A protein surface that mixes exposed hydrophobic side chains with histidines and backbone polar groups poses a double problem: a binder must cover the former without stranding the latter away from water. A NIPSNAP protein from Streptomyces presented such a site to a 70-residue helical minibinder. All structures and binding outcomes described here were computed, and none was tested experimentally.

The target sequence was: MYLVHAHFRAHVPMAVPSAQFAELVLAQVRASGGVEHASAHFPLPRAPVIGFWLSAGTLREAETRARNLCERALETIDELSGWTLLRAEAPLLAPTALGRLGLPESAEPEHDDESPE

The starting binder was: MTLEEFLSSLSPEQRFDFFLHLEPSKDPGKITGWKVIEKVLINQRPYYPGLSDELFEFMVNYYKKEIEKQ

Folding the sequences together gives this model.
Amino acid sequence: MYLVHAHFRAHVPMAVPSAQFAELVLAQVRASGGVEHASAHFPLPRAPVIGFWLSAGTLREAETRARNLCERALETIDELSGWTLLRAEAPLLAPTALGRLGLPESAEPEHDDESPE
Amino acid sequence: MTLEEFLSSLSPEQRFDFFLHLEPSKDPGKITGWKVIEKVLINQRPYYPGLSDELFEFMVNYYKKEIEKQ
């Protein structure tokens, strides 16, 4: 089980309100299946977050599936014109990965667990 | 370390992500309960190799405590 947060923004005044946006996305996600659960959150008026609860083999697979679901919704539902997906990524431990509590003071900038290269 | 010290080190968006899972689910029951969040935390852990076991246990205990209040 993985949790992925998809962050959205409306970039035009004529875009549907965040509550209607979330309702349409959740309806399509439930109809298509493939997620354990989906939720909507409204941290800011024009910045809804859709939470995806996914059974996947890896975190990368879960993030890819969440991104694909969101992109498909934006392409399929004409009423979502003017909305964009900013990112789809796992939350919870992400704040700690910015390294502030575990990094040495001379540590390099944080990056995607840079490959051993 | 206190929760306030940890949270003050986070950006507003990072704090939003941290608190998002403390909201009660409007859906039936258990998908947002502690057992689900614990599974998510355990599955996510290997992707954060710089995260100390001490801080991970702190975060696990924090999430457990906050979810069980609900």

Helices 2 and 3 of the binder lay against the target's strands and an adjoining loop around L92 and L93. Each design was made from, and compared with, the best one so far, termed the parent.

The first design combined V40F and N43E in helix 3. V40 had touched target M1, Y2, L3, W53 and L92, while N43 had met Y2 and hydrogen-bonded to the M1 backbone. With these replacements, the binder was expected to bind far less tightly. No reliable binding arrangement emerged, so crowding by the ring and loss of the amide's hydrogen bond remained conjectures.

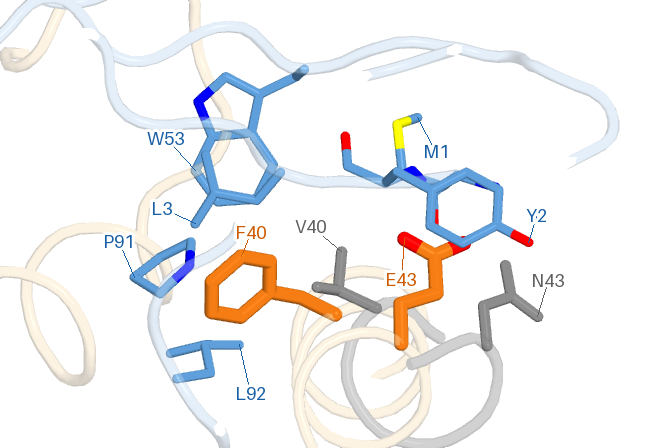
V40F and N43E are overlaid on the parent's pose near target M1, Y2, L3 and W53, with old side chains gray, new ones orange and target residues blue. Here and below, any dashes link polar atoms that lie close in one sampled model; the discussion ignores those that don't recur across predictions.

P24V replaced a helix 2 proline that had no persistent target contact. The variant's affinity was estimated to be far higher, and it became the parent. Valine settled against target L3, H5, H41 and W53, and the binder shifted, leaving P95 and R87. It probably both covered this patch and restored a helical backbone NH.

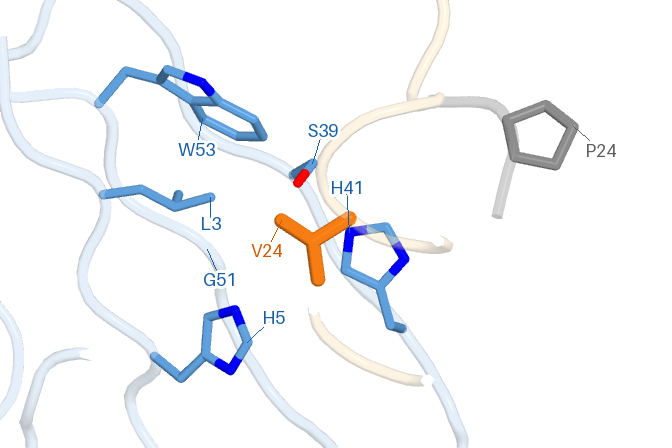
P24V is shown near target L3, H5, H41 and W53, with the old binder laid onto the new pose.

H21F altered a helix 2 histidine resting on target L3 and P91. In silico, the replacement lowered affinity. Phenylalanine kept the same neighbors, so the contacts did not explain the loss, although histidine's polarity may have mattered.

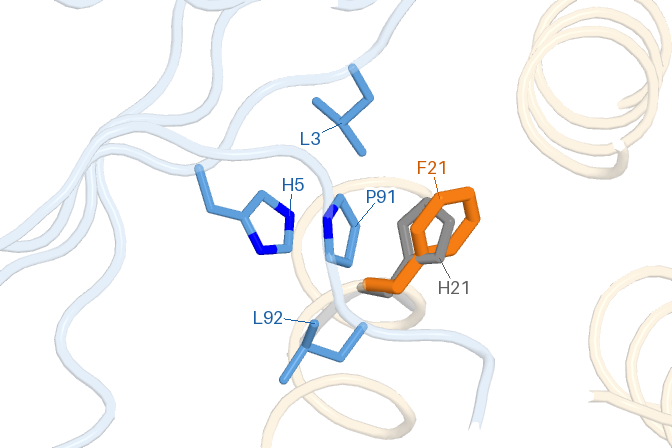
H21F is shown beside target L3, H5, P91 and L92.

H21F was next paired with G50N, at a loop glycine with no lasting target contact. The pair seemed to hurt predicted binding. F21 again met target L3 and P91, while N50 only grazed T96 and evidently offered no rescue.

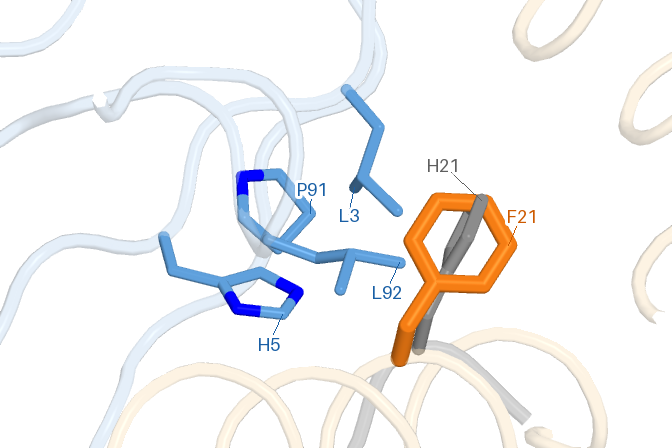
H21F, from the paired design, is shown with target L3, H5, P91 and L92.

V40M lengthened a side chain that now touched target M1 and L3. With it, the binder was expected to bind less tightly. Methionine reached Y2, L3 and W53 but left M1, and binder H21 lost target L3, suggesting that the longer chain disturbed the local fit.

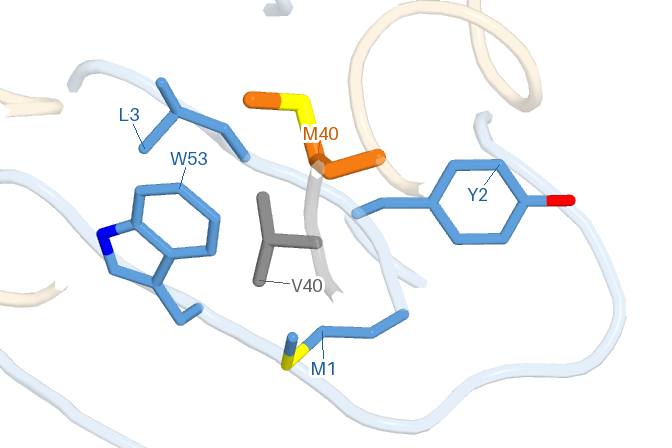
V40M is shown among target M1, Y2, L3 and W53.

S25A and P28F came together in helix 2, where serine had brushed target L3 and W53, and proline H37. Affinity was estimated to be far higher, and both replacements joined P24V in the parent. The binder repositioned, with F28 against target M1, H37 and W53, F18 against target L93, and A25 just reaching W53. Aromatic packing and removal of another helical proline were plausible causes, but neither replacement was tested alone.

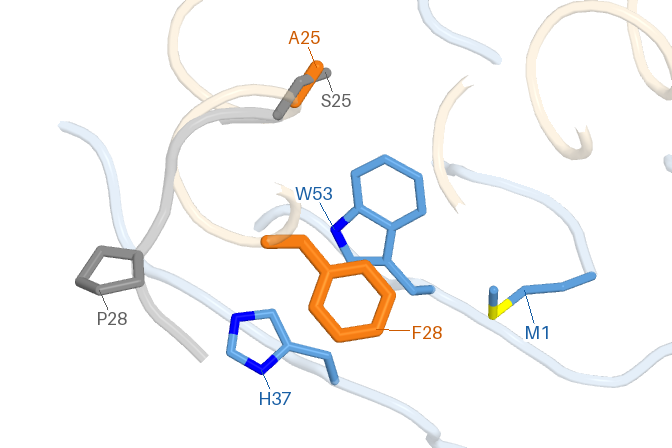
P28F and S25A are shown near target M1, H37 and W53, with the old binder laid onto the new pose.

V24F and N43K changed the valine on target L3, H5, H41 and W53 and the asparagine bonded to the M1 backbone. In silico, they reduced affinity. In a shifted pose, F24 spread toward target S39, V49 and G51 but left W53, while K43 kept Y2 without the hydrogen bond. Either loss could have contributed.

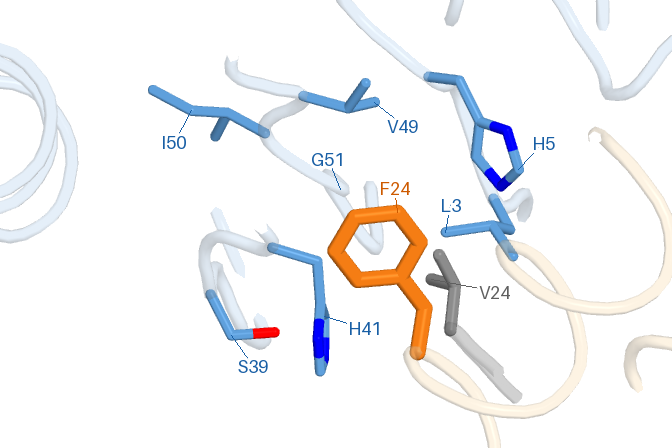
V24F is shown with target L3, H5, S39, H41, V49 and G51.

V24P returned proline to that same valine's position. The reversion seemed to hurt predicted binding greatly. Proline still reached target L3, H5, H41 and W53, although binder D27 came off H41. The cause therefore probably lay in the backbone, since proline cannot donate a helical hydrogen bond.

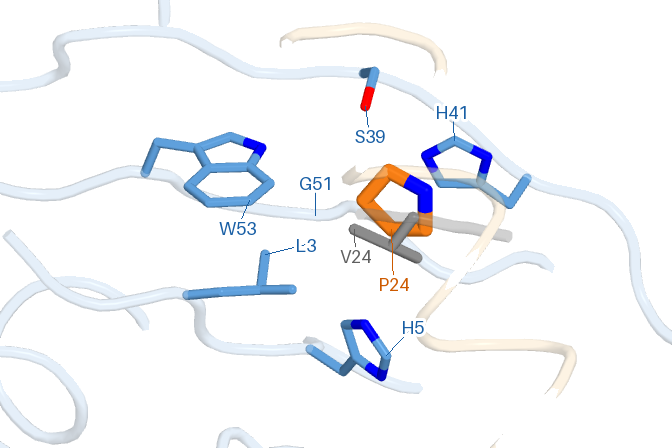
V24P is shown against target L3, H5, H41 and W53.

F28W enlarged the ring lying on target M1, H37 and W53. With it, the binder was expected to bind about as tightly, and the parent was retained. Tryptophan kept those partners and added E36 as the pose adjusted, implying room for either aromatic residue.

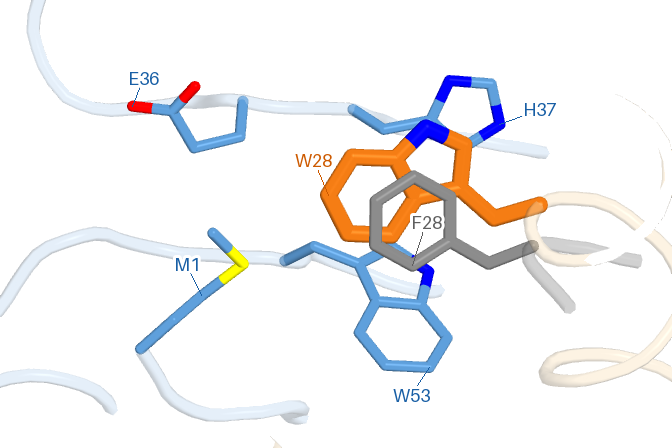
F28W is shown beside target M1, E36, H37 and W53.

D27P replaced a helix 2 aspartate that hydrogen-bonded to target H37 and S39 and leaned on H41. Estimated affinity stayed close to that of the parent, which was kept. Proline retained only H41, and binder E23 also lost its bond to that histidine. These polar bonds may barely have repaid their desolvation, though the contacts did not reveal why proline was tolerated here.

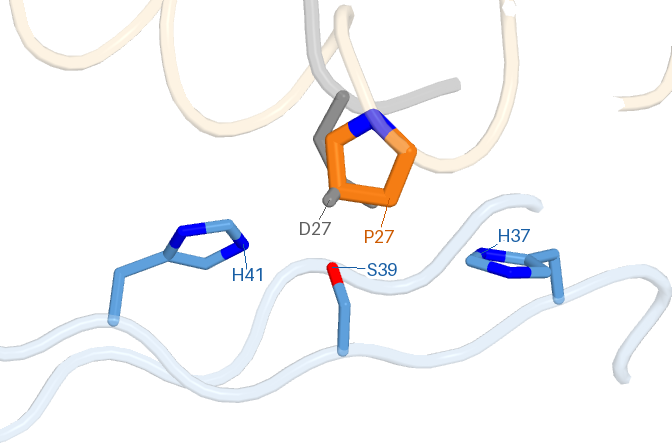
D27P is shown with target H37, S39 and H41.

Q44V and Y48L changed a helix 3 glutamine, which touched target Y2 and bonded to the L3 backbone, and a loop tyrosine on target L92. In silico, affinity fell sharply. The binder moved, and although V44 and L48 still met Y2 and L92 respectively, valine could not supply the hydrogen bond. That loss was a likely cause, but was inseparable from removal of the tyrosine.

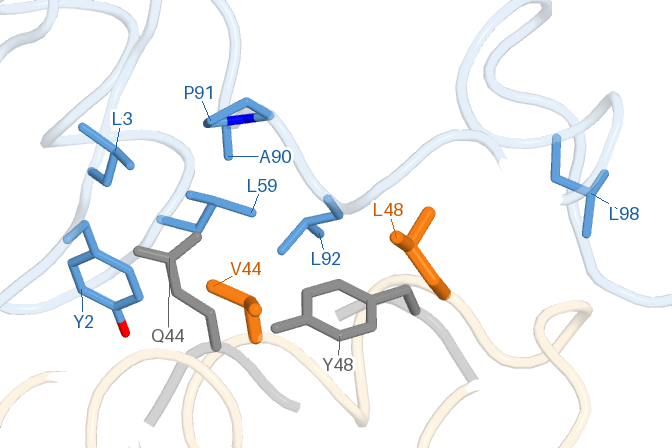
Q44V and Y48L are shown near target Y2, L3, P91 and L92.

V24L added one carbon to the side chain facing target L3, H5, H41 and W53. It seemed to hurt modelled binding severely. Leucine exchanged W53 for G51, and binder L20 lost target P43. Since phenylalanine had also left W53, valine's compact shape probably mattered more than hydrophobicity alone.

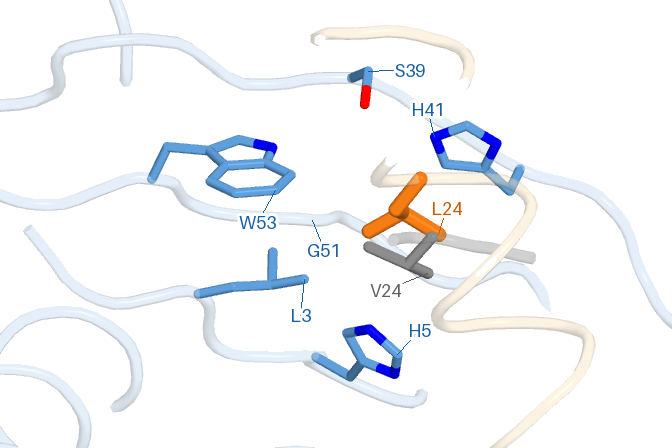
V24L is shown among target L3, H5, H41, G51 and W53.

Y48F removed the hydroxyl from the tyrosine on target L92, and S52L replaced a loop serine with no stable target contact. With both, the binder was expected to bind much less tightly. F48 added target L93 and L98 and binder L52 stayed unengaged, but the pose changed and binder E23 left target H41. Either the missing hydroxyl or a disturbed loop might have been responsible.

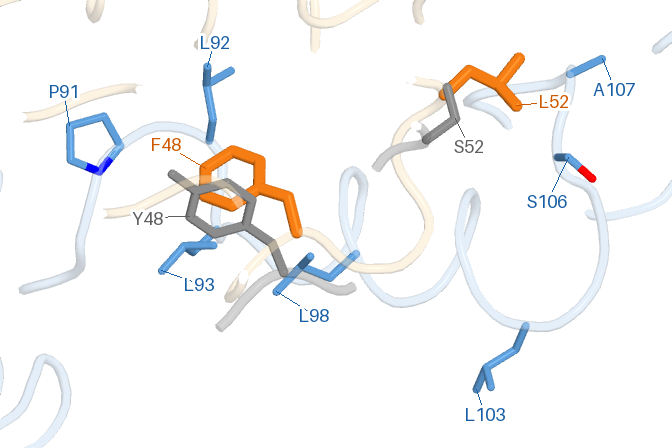
Y48F and S52L are shown with target P91, L92, L93 and L98.

F28W, at the ring on target M1, H37 and W53, was then combined with Y47W. This helix 3 tyrosine had touched target Y2 and L59 and bonded to the L59 backbone. Affinity was estimated to be far lower. W28 again added target E36, while W47 kept L59 but lost Y2 and the bond. Because F28W alone had been neutral, Y47W was the likelier cause.

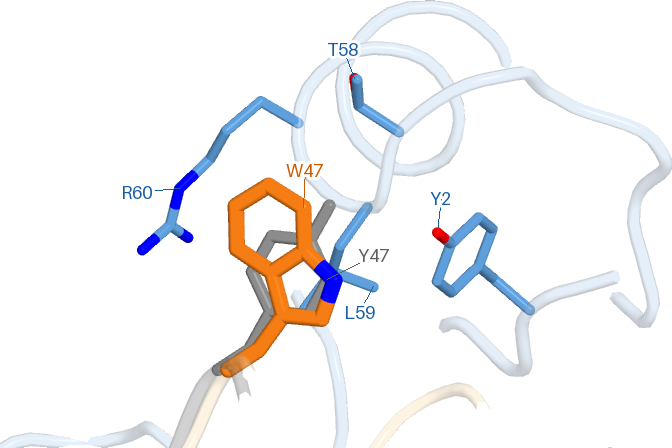
Y47W is shown beside target Y2, T58, L59 and R60.

P49N replaced a loop proline that made no regular target contact. In silico, affinity was essentially unaltered, and the parent stood. Asparagine merely skimmed target A94, as suited a peripheral position. Binder Y47 lost its bond to target L59 here too, so that bond alone was unlikely to explain the preceding result.

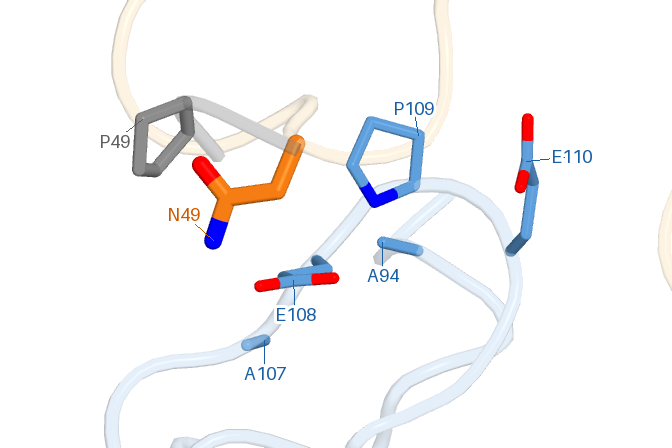
P49N is shown near target A94 and A107 to E110.

D17A and N43E changed two partners of the target backbone: D17 in helix 2 had bonded to L92 and L93, and N43 to M1. The pair seemed to hurt predicted binding substantially. Both new residues made only glancing contact, and the binder shifted. The lost bonds probably outweighed a new one from binder Q44 to target M1, although the two replacements could not be weighed separately.

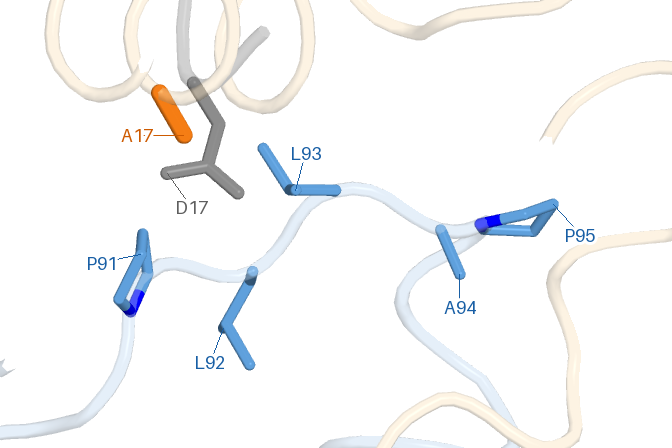
D17A is shown beside target P91 to P95.

V40M was revisited in the current parent, where valine touched target M1, Y2 and W53. With it, the binder was expected to bind far less tightly. The pose shifted and methionine held only W53, again suggesting that a short side chain fitted best beside the target's N-terminus.

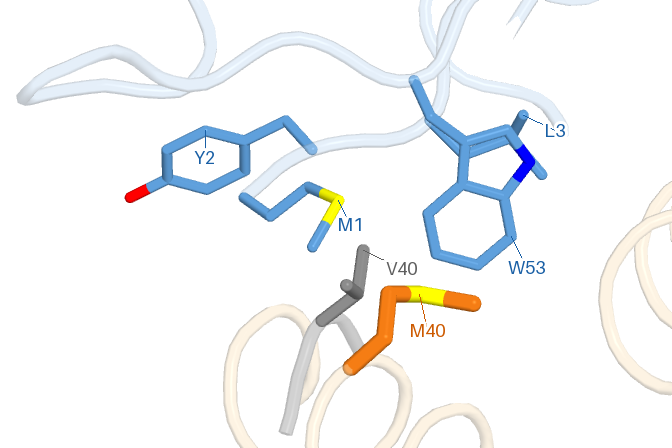
V40M is shown in this parent with target M1, Y2, L3 and W53.

Q44I replaced only the glutamine that touched target Y2 and bonded to the L3 backbone. Estimated affinity was far lower, and the binder could not be placed with confidence. Like valine, isoleucine is branched at the beta carbon and lacks an amide, so glutamine's reach and hydrogen bonding appeared important.

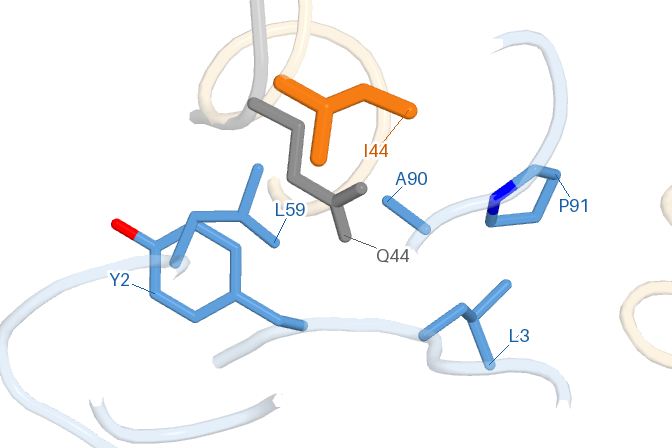
Q44I is shown with target Y2, L3, L59, A90 and P91.

The best design overall carried P24V, S25A and P28F, and was predicted to bind far better than the start, through a confidently modelled interface. Its sequence was: MTLEEFLSSLSPEQRFDFFLHLEVAKDFGKITGWKVIEKVLINQRPYYPGLSDELFEFMVNYYKKEIEKQ

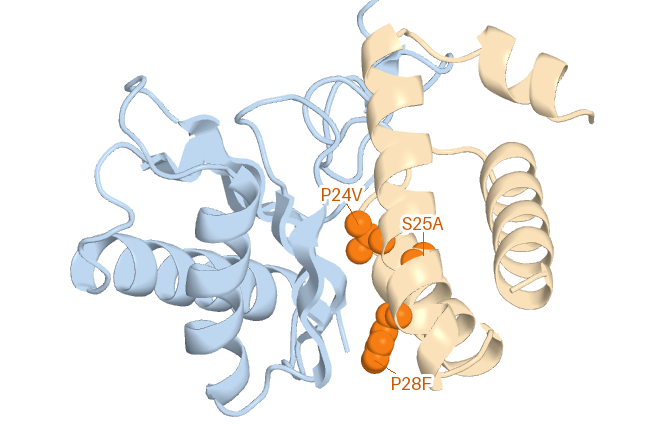
The final complex is shown with the target pale blue, the binder pale orange and the side chains that differ from the start as orange spheres.

Taken together, the predictions favored a closely fitted hydrophobic center: valine at binder position 24 over target L3, H5, H41 and W53, phenylalanine or tryptophan at 28 against M1, H37 and W53, and valine at 40 beside the N-terminus. Around it, they favored polar side chains bonded to the target backbone, most clearly binder Q44 and, from paired replacements only, D17 and N43. They also favored keeping binder H21 and, less certainly, Y47 and Y48, whereas positions 27 and 49 tolerated the changes tried. They disfavored proline at 24, bulkier residues at 24 or 40, and the exchange of a backbone-bonding amide for a hydrocarbon side chain.